# Designing a minibinder for an Acidithiobacillus single-stranded DNA-binding protein

A surface built largely of β-strands offers a helical binder a mixture of hydrophobic patches, charged side chains and backbone groups. The chemical problem is to cover the first without leaving the others buried and unpaired. Here the target is single-stranded DNA-binding protein from Acidithiobacillus, and the binder has 78 residues. All structures and changes in binding described here are computed predictions, with no measurement behind them.

Target sequence: MFSKNNAEVIGFLGNDPEVRYSPSGNGVANLRVATSERRKNKDGDYEDHTEWHAVVVLGKQVEHVAKLRKGAYILVEGRLQTRKWQDKEGADRYTTEIVANRVGFLEKKSATDADNEPASEEEGF

Starting binder: GEEEEEEEAARLREELEEVAAEFRKKFGIDRTIDARDKKPASKLRDVVDDMRAFMAEPKPDGEWASLMLMMFDEVLRQ

Predicted structure:
């Protein structure tokens, strides 16, 4: 008998990654990835159904995803894992996420980068 | 040689179990770390030191502690 646990999503980041590093350079990146299915409705029009996926990137490869921003178009390959932990009140918490083996950066073909990103310049430099 | 490396790894594996238990108790996490795999001493040392550093933060976030422990576990599985 054998088993297989593979998960693959292609979609867009809903937020900038939340990232923490250890001193040895290993880290955790939390990603929230939206996928959409375009389906025809009864009237023949396409509708989007959006699903949100928790994705965790672990270890040294976190450096490569830490620079991504909300709206980034990515491919994630990994496995599903459910993590059990207790909160401060002693309640059991369960988190199901894709633990990424690989994150690929995809190119958006739209010529418009019309999102209102503020300038990243900061006072004090 | 290999014998010195294995002795150092054994010491670090014991230390890792102690530090991981402290980490779990501090943050109320119900995840164990399996350090029985053959890992180089340098990787074990990195994980032990990283756990201690996280626990030494002035206001360590309990939710992030859960994620960090998962990361440590994953690093040790590779």
């Amino acid at each position: 008998m054998f088993s297989k646990n593979n998960a693959e999503v292609i979609g867009f980041l809903g937020n900038d990654p939340e990232v923490r590093y250890s001193p040895s350079g290993n880290g955790v990146a939390n990603l929230r990835v939206a996928t959409s299915e375009r389906r025809k409705n009864k009237d023949g029009d396409y509708e989007d159904h959006t699903e949100w996926h928790a994705v965790v990137v672990l270890g040294k490869q976190v450096e490569h995803v830490a620079k991504l921003r909300k709206g980034a178009y990515i491919l994630v390959e990994g496995r599903l894992q459910t993590r059990k932990w207790q909160d401060k009140e002693g309640a059991d918490r369960y988190t199901t996420e894709i633990v990424a083996n690989r994150v690929g950066f995809l190119e958006k073909k739209s010529a418009t980068d019309a999102d209102n990103e503020p300038a990243s310049e900061e006072e004090g430099f | 040689g290999e014998e010195e490396e294995e002795e150092e790894a054994a010491r670090l594996r014991e230390e890792l179990e102690e530090v991981a238990a402290e980490f779990r108790k501090k943050f109320g996490i119900d995840r164990t770390i399996d350090a029985r795999d053959k890992k180089p001493a340098s990787k074990l040392r990195d994980v032990v030191d990283d756990m201690r550093a996280f626990m030494a933060e002035p206001k360590p976030d309990g939710e992030w502690a859960s994620l960090m422990l998962m990361m440590f576990d994953e690093v040790l599985r590779q």

Binder helix 2 lies along target S22, P23 and S24, while helix 3 crosses V28, V56, L58 and R83. Every replacement is in the binder. Each variant is made from, and compared with, the parent sequence, meaning the best design so far.

## Helix 2 and the face of helix 3

Problem. Binder F54 rests against target R20, E57 forms a salt bridge with it, and V75 grazes target N26. What do F54L, E57G and V75E do together?

Solution. Predicted binding is essentially unchanged, so the parent stays. L54 shifts to target P23, G57 makes no lasting contact, and E75 still grazes N26. Binder M68 now meets R20, which may offset the losses.

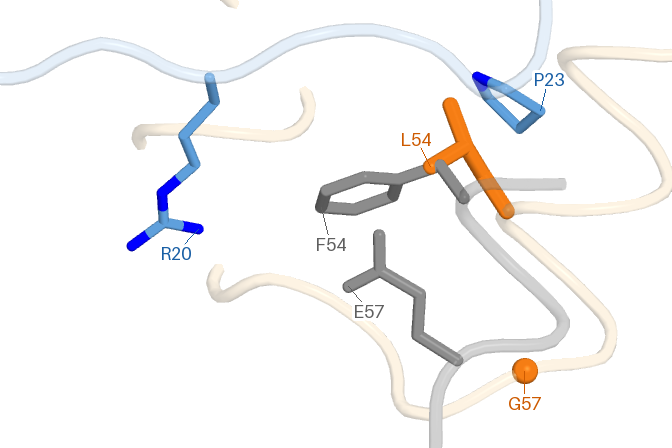
F54L and E57G near target R20 and P23, with old side chains gray, new ones orange and target residues blue. Here and below, any dashes link polar atoms that lie close in one sampled model; the text follows the consensus of the predictions, so the two can differ.

Problem. Binder A53 touches target P23, and V75 only brushes N26. How do the larger side chains of A53M and V75I fare?

Solution. Predicted binding holds level. M53 keeps the P23 contact and I75 settles against N26, while binder F27, I29 and R31 gain contacts with target Q86, W85 and Q81. These extra contacts bring no clear benefit.

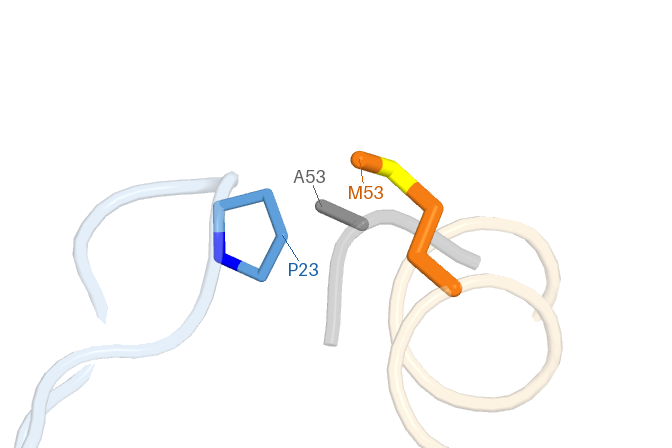
A53M beside target P23.

Problem. Binder M71 lies across target N26, V28 and L58. What follows from M71N alone?

Solution. The prediction is about the same. N71 keeps only V28, but binder F27, I29 and R31 again engage the target, possibly compensating for the shorter reach.

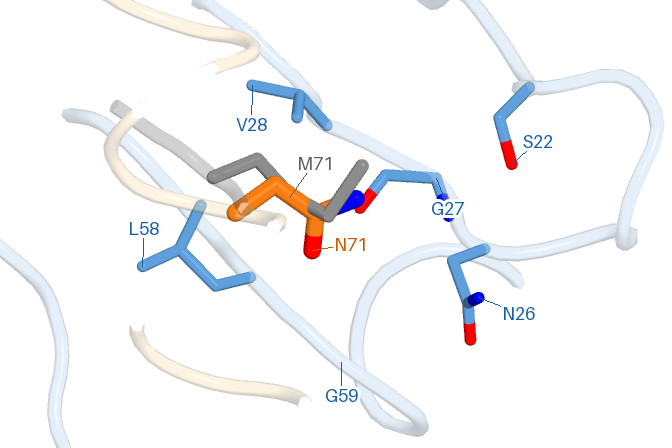
M71N among target N26, V28 and L58.

Problem. Binder S66 hydrogen-bonds to target R83, L67 leans on R83, and E74 touches L58 and pairs with R79. What about S66Q, L67H and E74R?

Solution. Predicted binding is unchanged. H67 hydrogen-bonds to target N30, R83 and E97, while Q66 and R74 bond to the backbones of K84 and A100. The new bonds may merely repay the lost salt bridge and the cost of stripping water from polar groups.

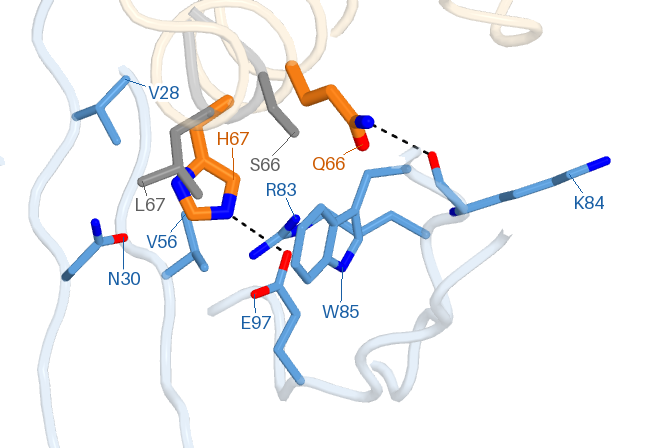
L67H and S66Q near target N30, R83, K84 and E97.

Problem. Binder R31 grazes target Q81 and R83, E57 pairs with R20, and W64 covers E18, V19, R20 and V28. How do R31L, E57D and W64R compare?

Solution. This variant is predicted to bind worse and is dropped. L31 and D57 have no lasting contacts, and R64 sits against target R20. Repulsion between the two arginines is a plausible cause, though it is not isolated from the other replacements.

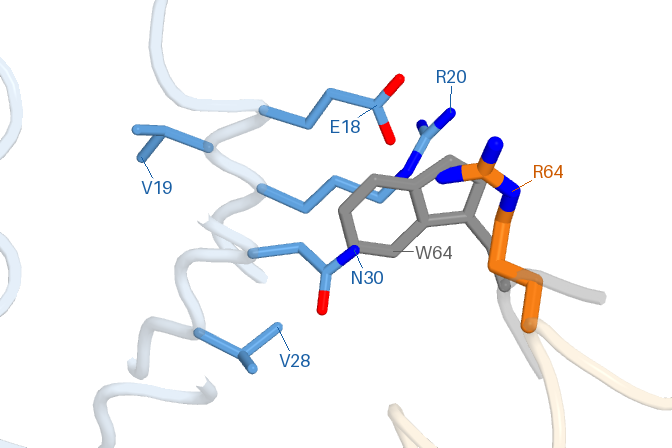
W64R near target E18, V19, R20 and V28.

## Individual positions around the interface

Problem. Binder E74, in helix 3, contacts target L58 and R79. What is the effect of E74P?

Solution. It is predicted to impair binding. P74 holds neither contact, and binder M71 slips from target L58 to G27. Proline lacks the backbone NH that a helix uses for hydrogen bonding, so local distortion probably adds to the loss.

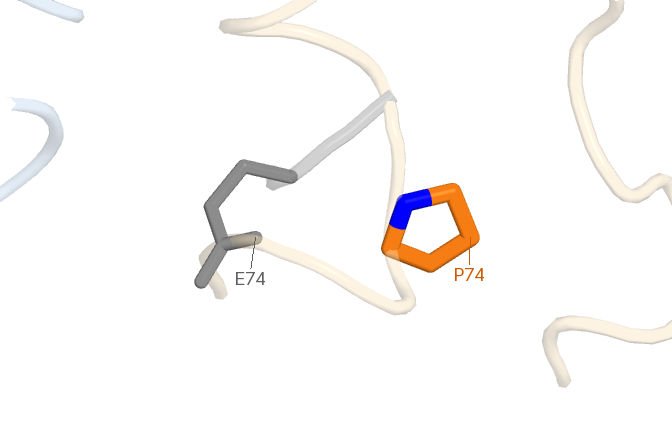
E74P, with the old binder laid onto the new pose and no target residue close enough to draw.

Problem. Binder F27, in helix 1, has only a glancing contact with target Q86. What does F27I do?

Solution. Predicted binding is reduced. I27 makes no lasting contact, and binder D50 loses touch with target P23. Such small changes explain little; the phenylalanine may help hold the binder's helices in place.

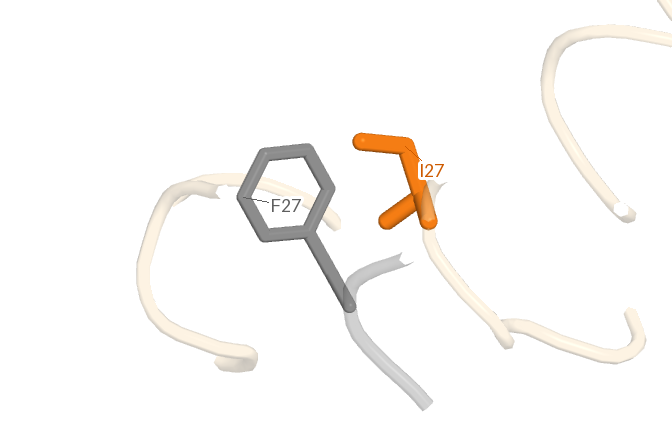
F27I, with no target residue close enough to draw.

Problem. Binder A53 meets target P23. What happens when A53E puts a charge there?

Solution. Predicted binding stays level. E53 still touches P23, presumably with its carboxylate left in water.

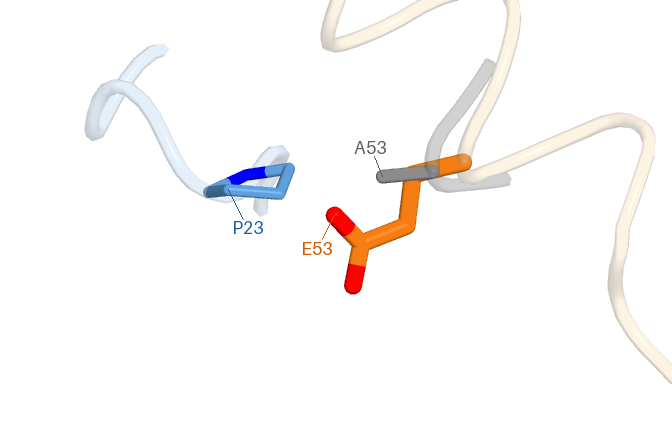
A53E beside target P23.

## Helix 3 and the loop after helix 1

Problem. Binder A53 touches target P23, and W64 spans E18, V19, R20 and V28. How does A53I with W64Q fare?

Solution. The two designs are comparable by the score. I53 keeps P23, Q64 only grazes R20, and binder M70 gains target V99. The tryptophan therefore seems dispensable here, which suggests that losing its ring is not the whole trouble with the W64R variant.

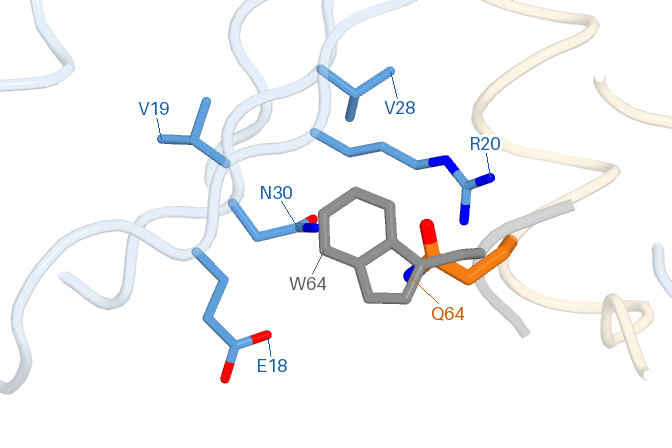
W64Q near target E18, V19, R20 and V28.

Problem. Binder L67 rests on target R83, and M71 on N26, V28 and L58. What comes of L67P with M71Q?

Solution. The variant is inferior by the score. P67 touches V28 and R83, and Q71 bonds to the backbone of target G59, but binder E74 loses its salt bridge with R79. Since positions 67 and 71 have both accepted polar residues, a proline within the helix is the likelier cause.

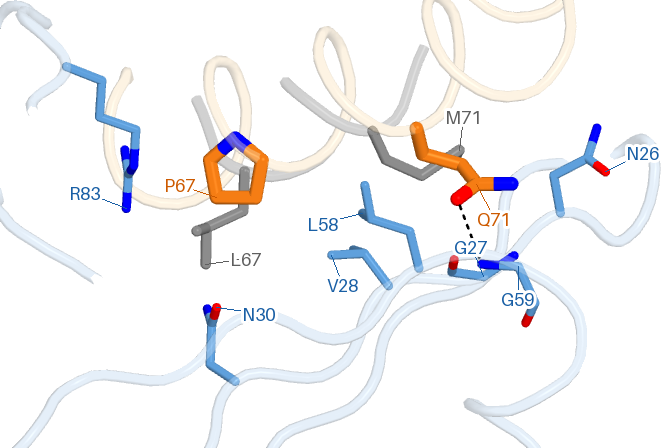
M71Q and L67P near target N26, V28, L58, G59 and R83.

Problem. Binder loop residues I29 and D34 have no lasting target contacts, while M70 touches V56, L58 and R83. What do I29V, D34R and M70L achieve?

Solution. Predicted binding is improved, and this becomes the parent sequence. V29 meets target W85, L70 lies against L58 and Q81, and binder R31 hydrogen-bonds to Q81. R34 stays clear of the target. A better-seated loop may contribute, but no single replacement can be credited.

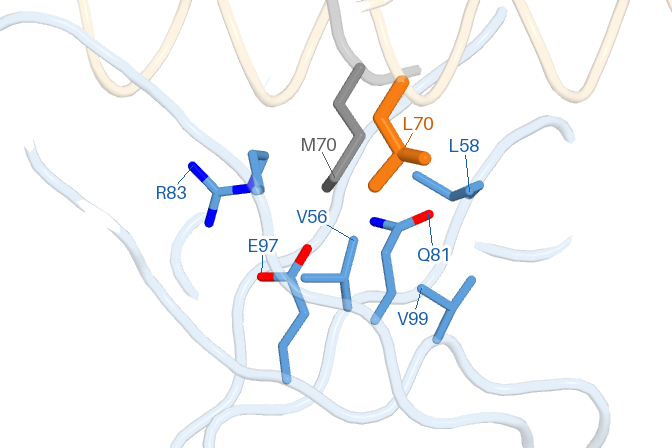
M70L among target V56, L58, Q81 and R83.

Problem. Binder G28 brushes target K84 and Q86, and L67 now touches V28, V56 and R83. What do G28E and L67W change?

Solution. Predicted binding is unchanged, and neither is kept. E28 hydrogen-bonds to target Q86. W67 bonds to E97 and gains N30 but gives up V56. Position 67 appears to have room for a large ring without profiting from it.

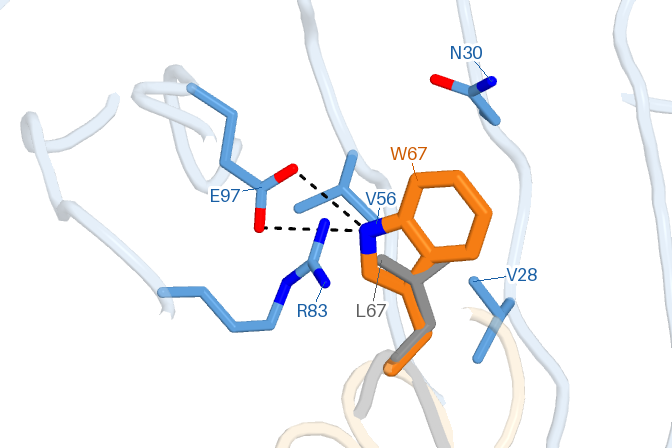
L67W among target V28, N30, V56, R83 and E97.

Problem. Binder D30 lies against target K84, and E63 against W85. How do D30E and E63F fare?

Solution. The pair is predicted to improve binding, and both are carried forward. E30 forms a salt bridge with K84, plausibly thanks to its extra methylene. F63 contacts target N30 and W85, and its backbone hydrogen-bonds to R83. Either replacement could be responsible.

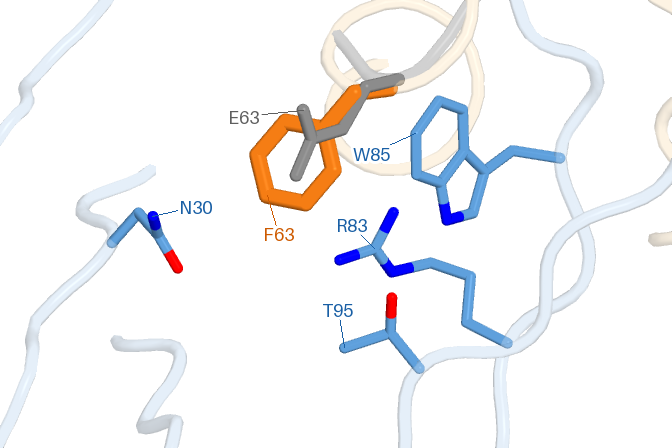
E63F near target N30, R83 and W85.

Problem. In this parent, binder E74 touches target L58 without a salt bridge to R79. What does E74Y do?

Solution. It is predicted to bind better and becomes the parent sequence. Y74 covers both L58 and G59. An uncharged ring probably suits this leucine and glycine surface better than an unpaired carboxylate does.

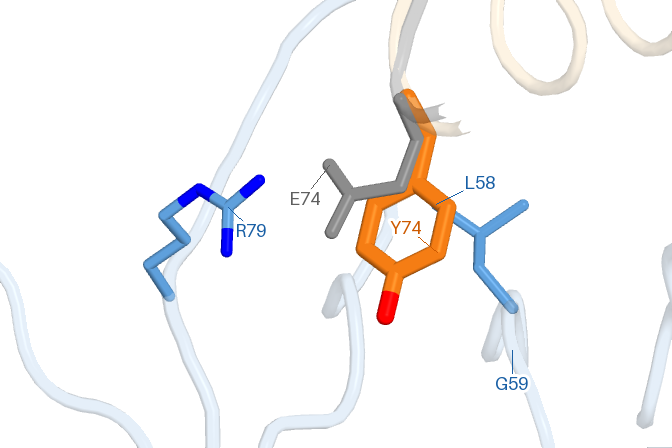
E74Y near target L58, G59 and R79.

## Contacts along helices 2 and 3

Problem. Binder D46 touches target S24, E57 pairs with R20, and M71 spans N26, V28 and L58. What follows from D46Q, E57F and M71I?

Solution. Predicted binding is sharply reduced. Q46 keeps S24, F57 finds no partner, and I71 trades V28 for G27. Binder F54 also loses R20, and Y74 loses G59. Removing the salt bridge is tolerated in the E57G variant, so the cause may be several contacts failing together, perhaps with branched isoleucine fitting poorly.

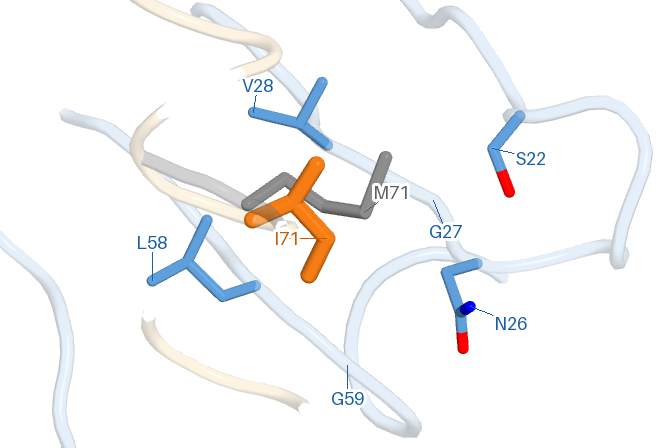
M71I among target N26, G27, V28 and L58.

Problem. Binder E6 has no lasting target contact, while F63 touches N30 and W85 and bonds to R83 through its backbone. What is the effect of E6A with F63E?

Solution. Predicted binding is about the same, so the parent stays. A6 remains away from the target, and E63 keeps only W85. This hints that E30 matters more than F63 in their joint gain, although E6A complicates the comparison.

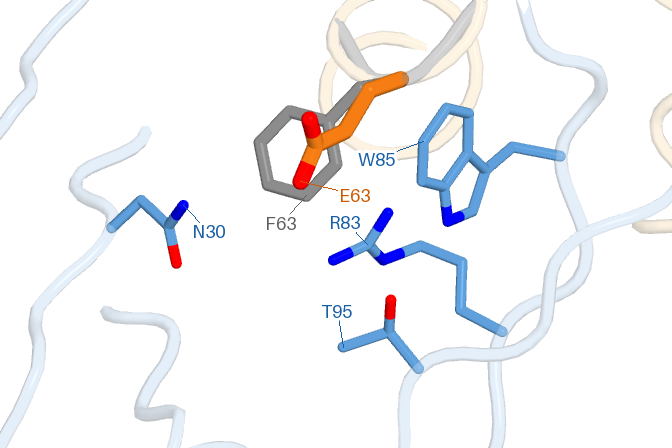
F63E near target N30, R83 and W85.

Problem. Binder D46 touches target S24, L70 now only grazes V56, L58, Q81 and E97, and Y74 covers L58 and G59. How do D46N, L70M and Y74H compare?

Solution. The prediction shows no clear difference, and none is kept. N46 retains S24, M70 contacts V56, R83 and V99, and H74 touches L58 but not G59. Either hydrophobic residue seems to serve at 70, and a smaller ring may suffice at 74.

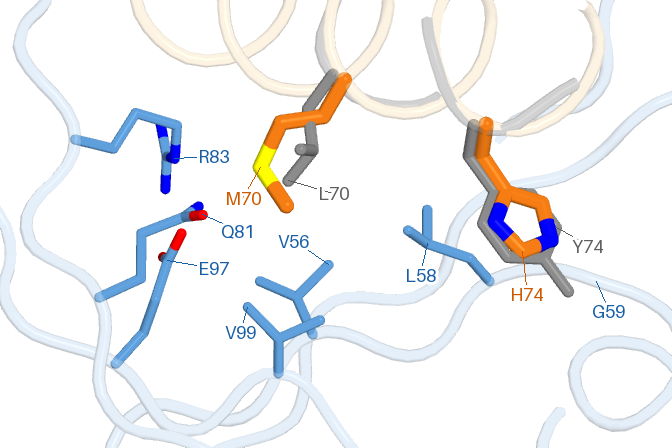
L70M and Y74H near target V56, L58, G59, R83 and V99.

Problem. Binder L70, M71 and Y74 surround target L58, with M71 also reaching N26 and V28, and Y74 reaching G59. What do L70N, M71N and Y74L do?

Solution. The variant is predicted to bind far worse. N70 only skims L58, Q81 and R83, while N71 touches V28 and L58 and bonds to the G27 backbone. L74 keeps only L58. M71N alone is tolerated in the starting design, so the likely trouble is thinning the hydrophobic cover at several positions at once.

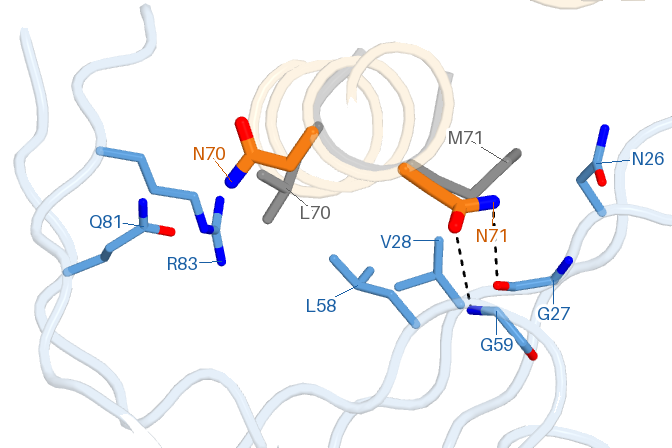
M71N and L70N near target G27, V28, L58, Q81 and R83.

## What this target wants

The best design carries I29V, D30E, D34R, E63F, M70L and E74Y. It is predicted to bind far better than the start, with a confidently modelled interface.

Final binder: GEEEEEEEAARLREELEEVAAEFRKKFGVERTIRARDKKPASKLRDVVDDMRAFMAEPKPDGFWASLMLLMFDYVLRQ

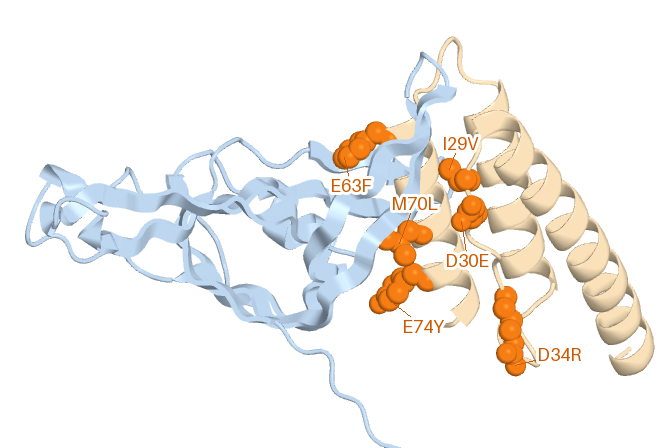
The final complex, with the target pale blue, the binder pale orange and side chains that differ from the start as orange spheres.

The predictions favor largely hydrophobic cover from binder L67, L70 and M71 over target V28, V56 and L58, with a ring at 74 beside L58. Only E74Y earns its gain in isolation. They also favor the design with glutamate at binder 30 pairing with target K84.

Binder D50 hydrogen-bonds to target S22 and S24, but is never varied. F54, E57 and W64 gather around target R20, while F63 and S66 engage R83. Binder positions 53, 63 and 67 accept quite different side chains, and additional hydrogen bonds do not reliably improve predicted binding.

The predictions argue against proline in helix 3 and isoleucine in place of binder F27. Less certainly, they disfavor a positive charge facing target R20, and several simultaneous cuts to the hydrophobic cover around target L58.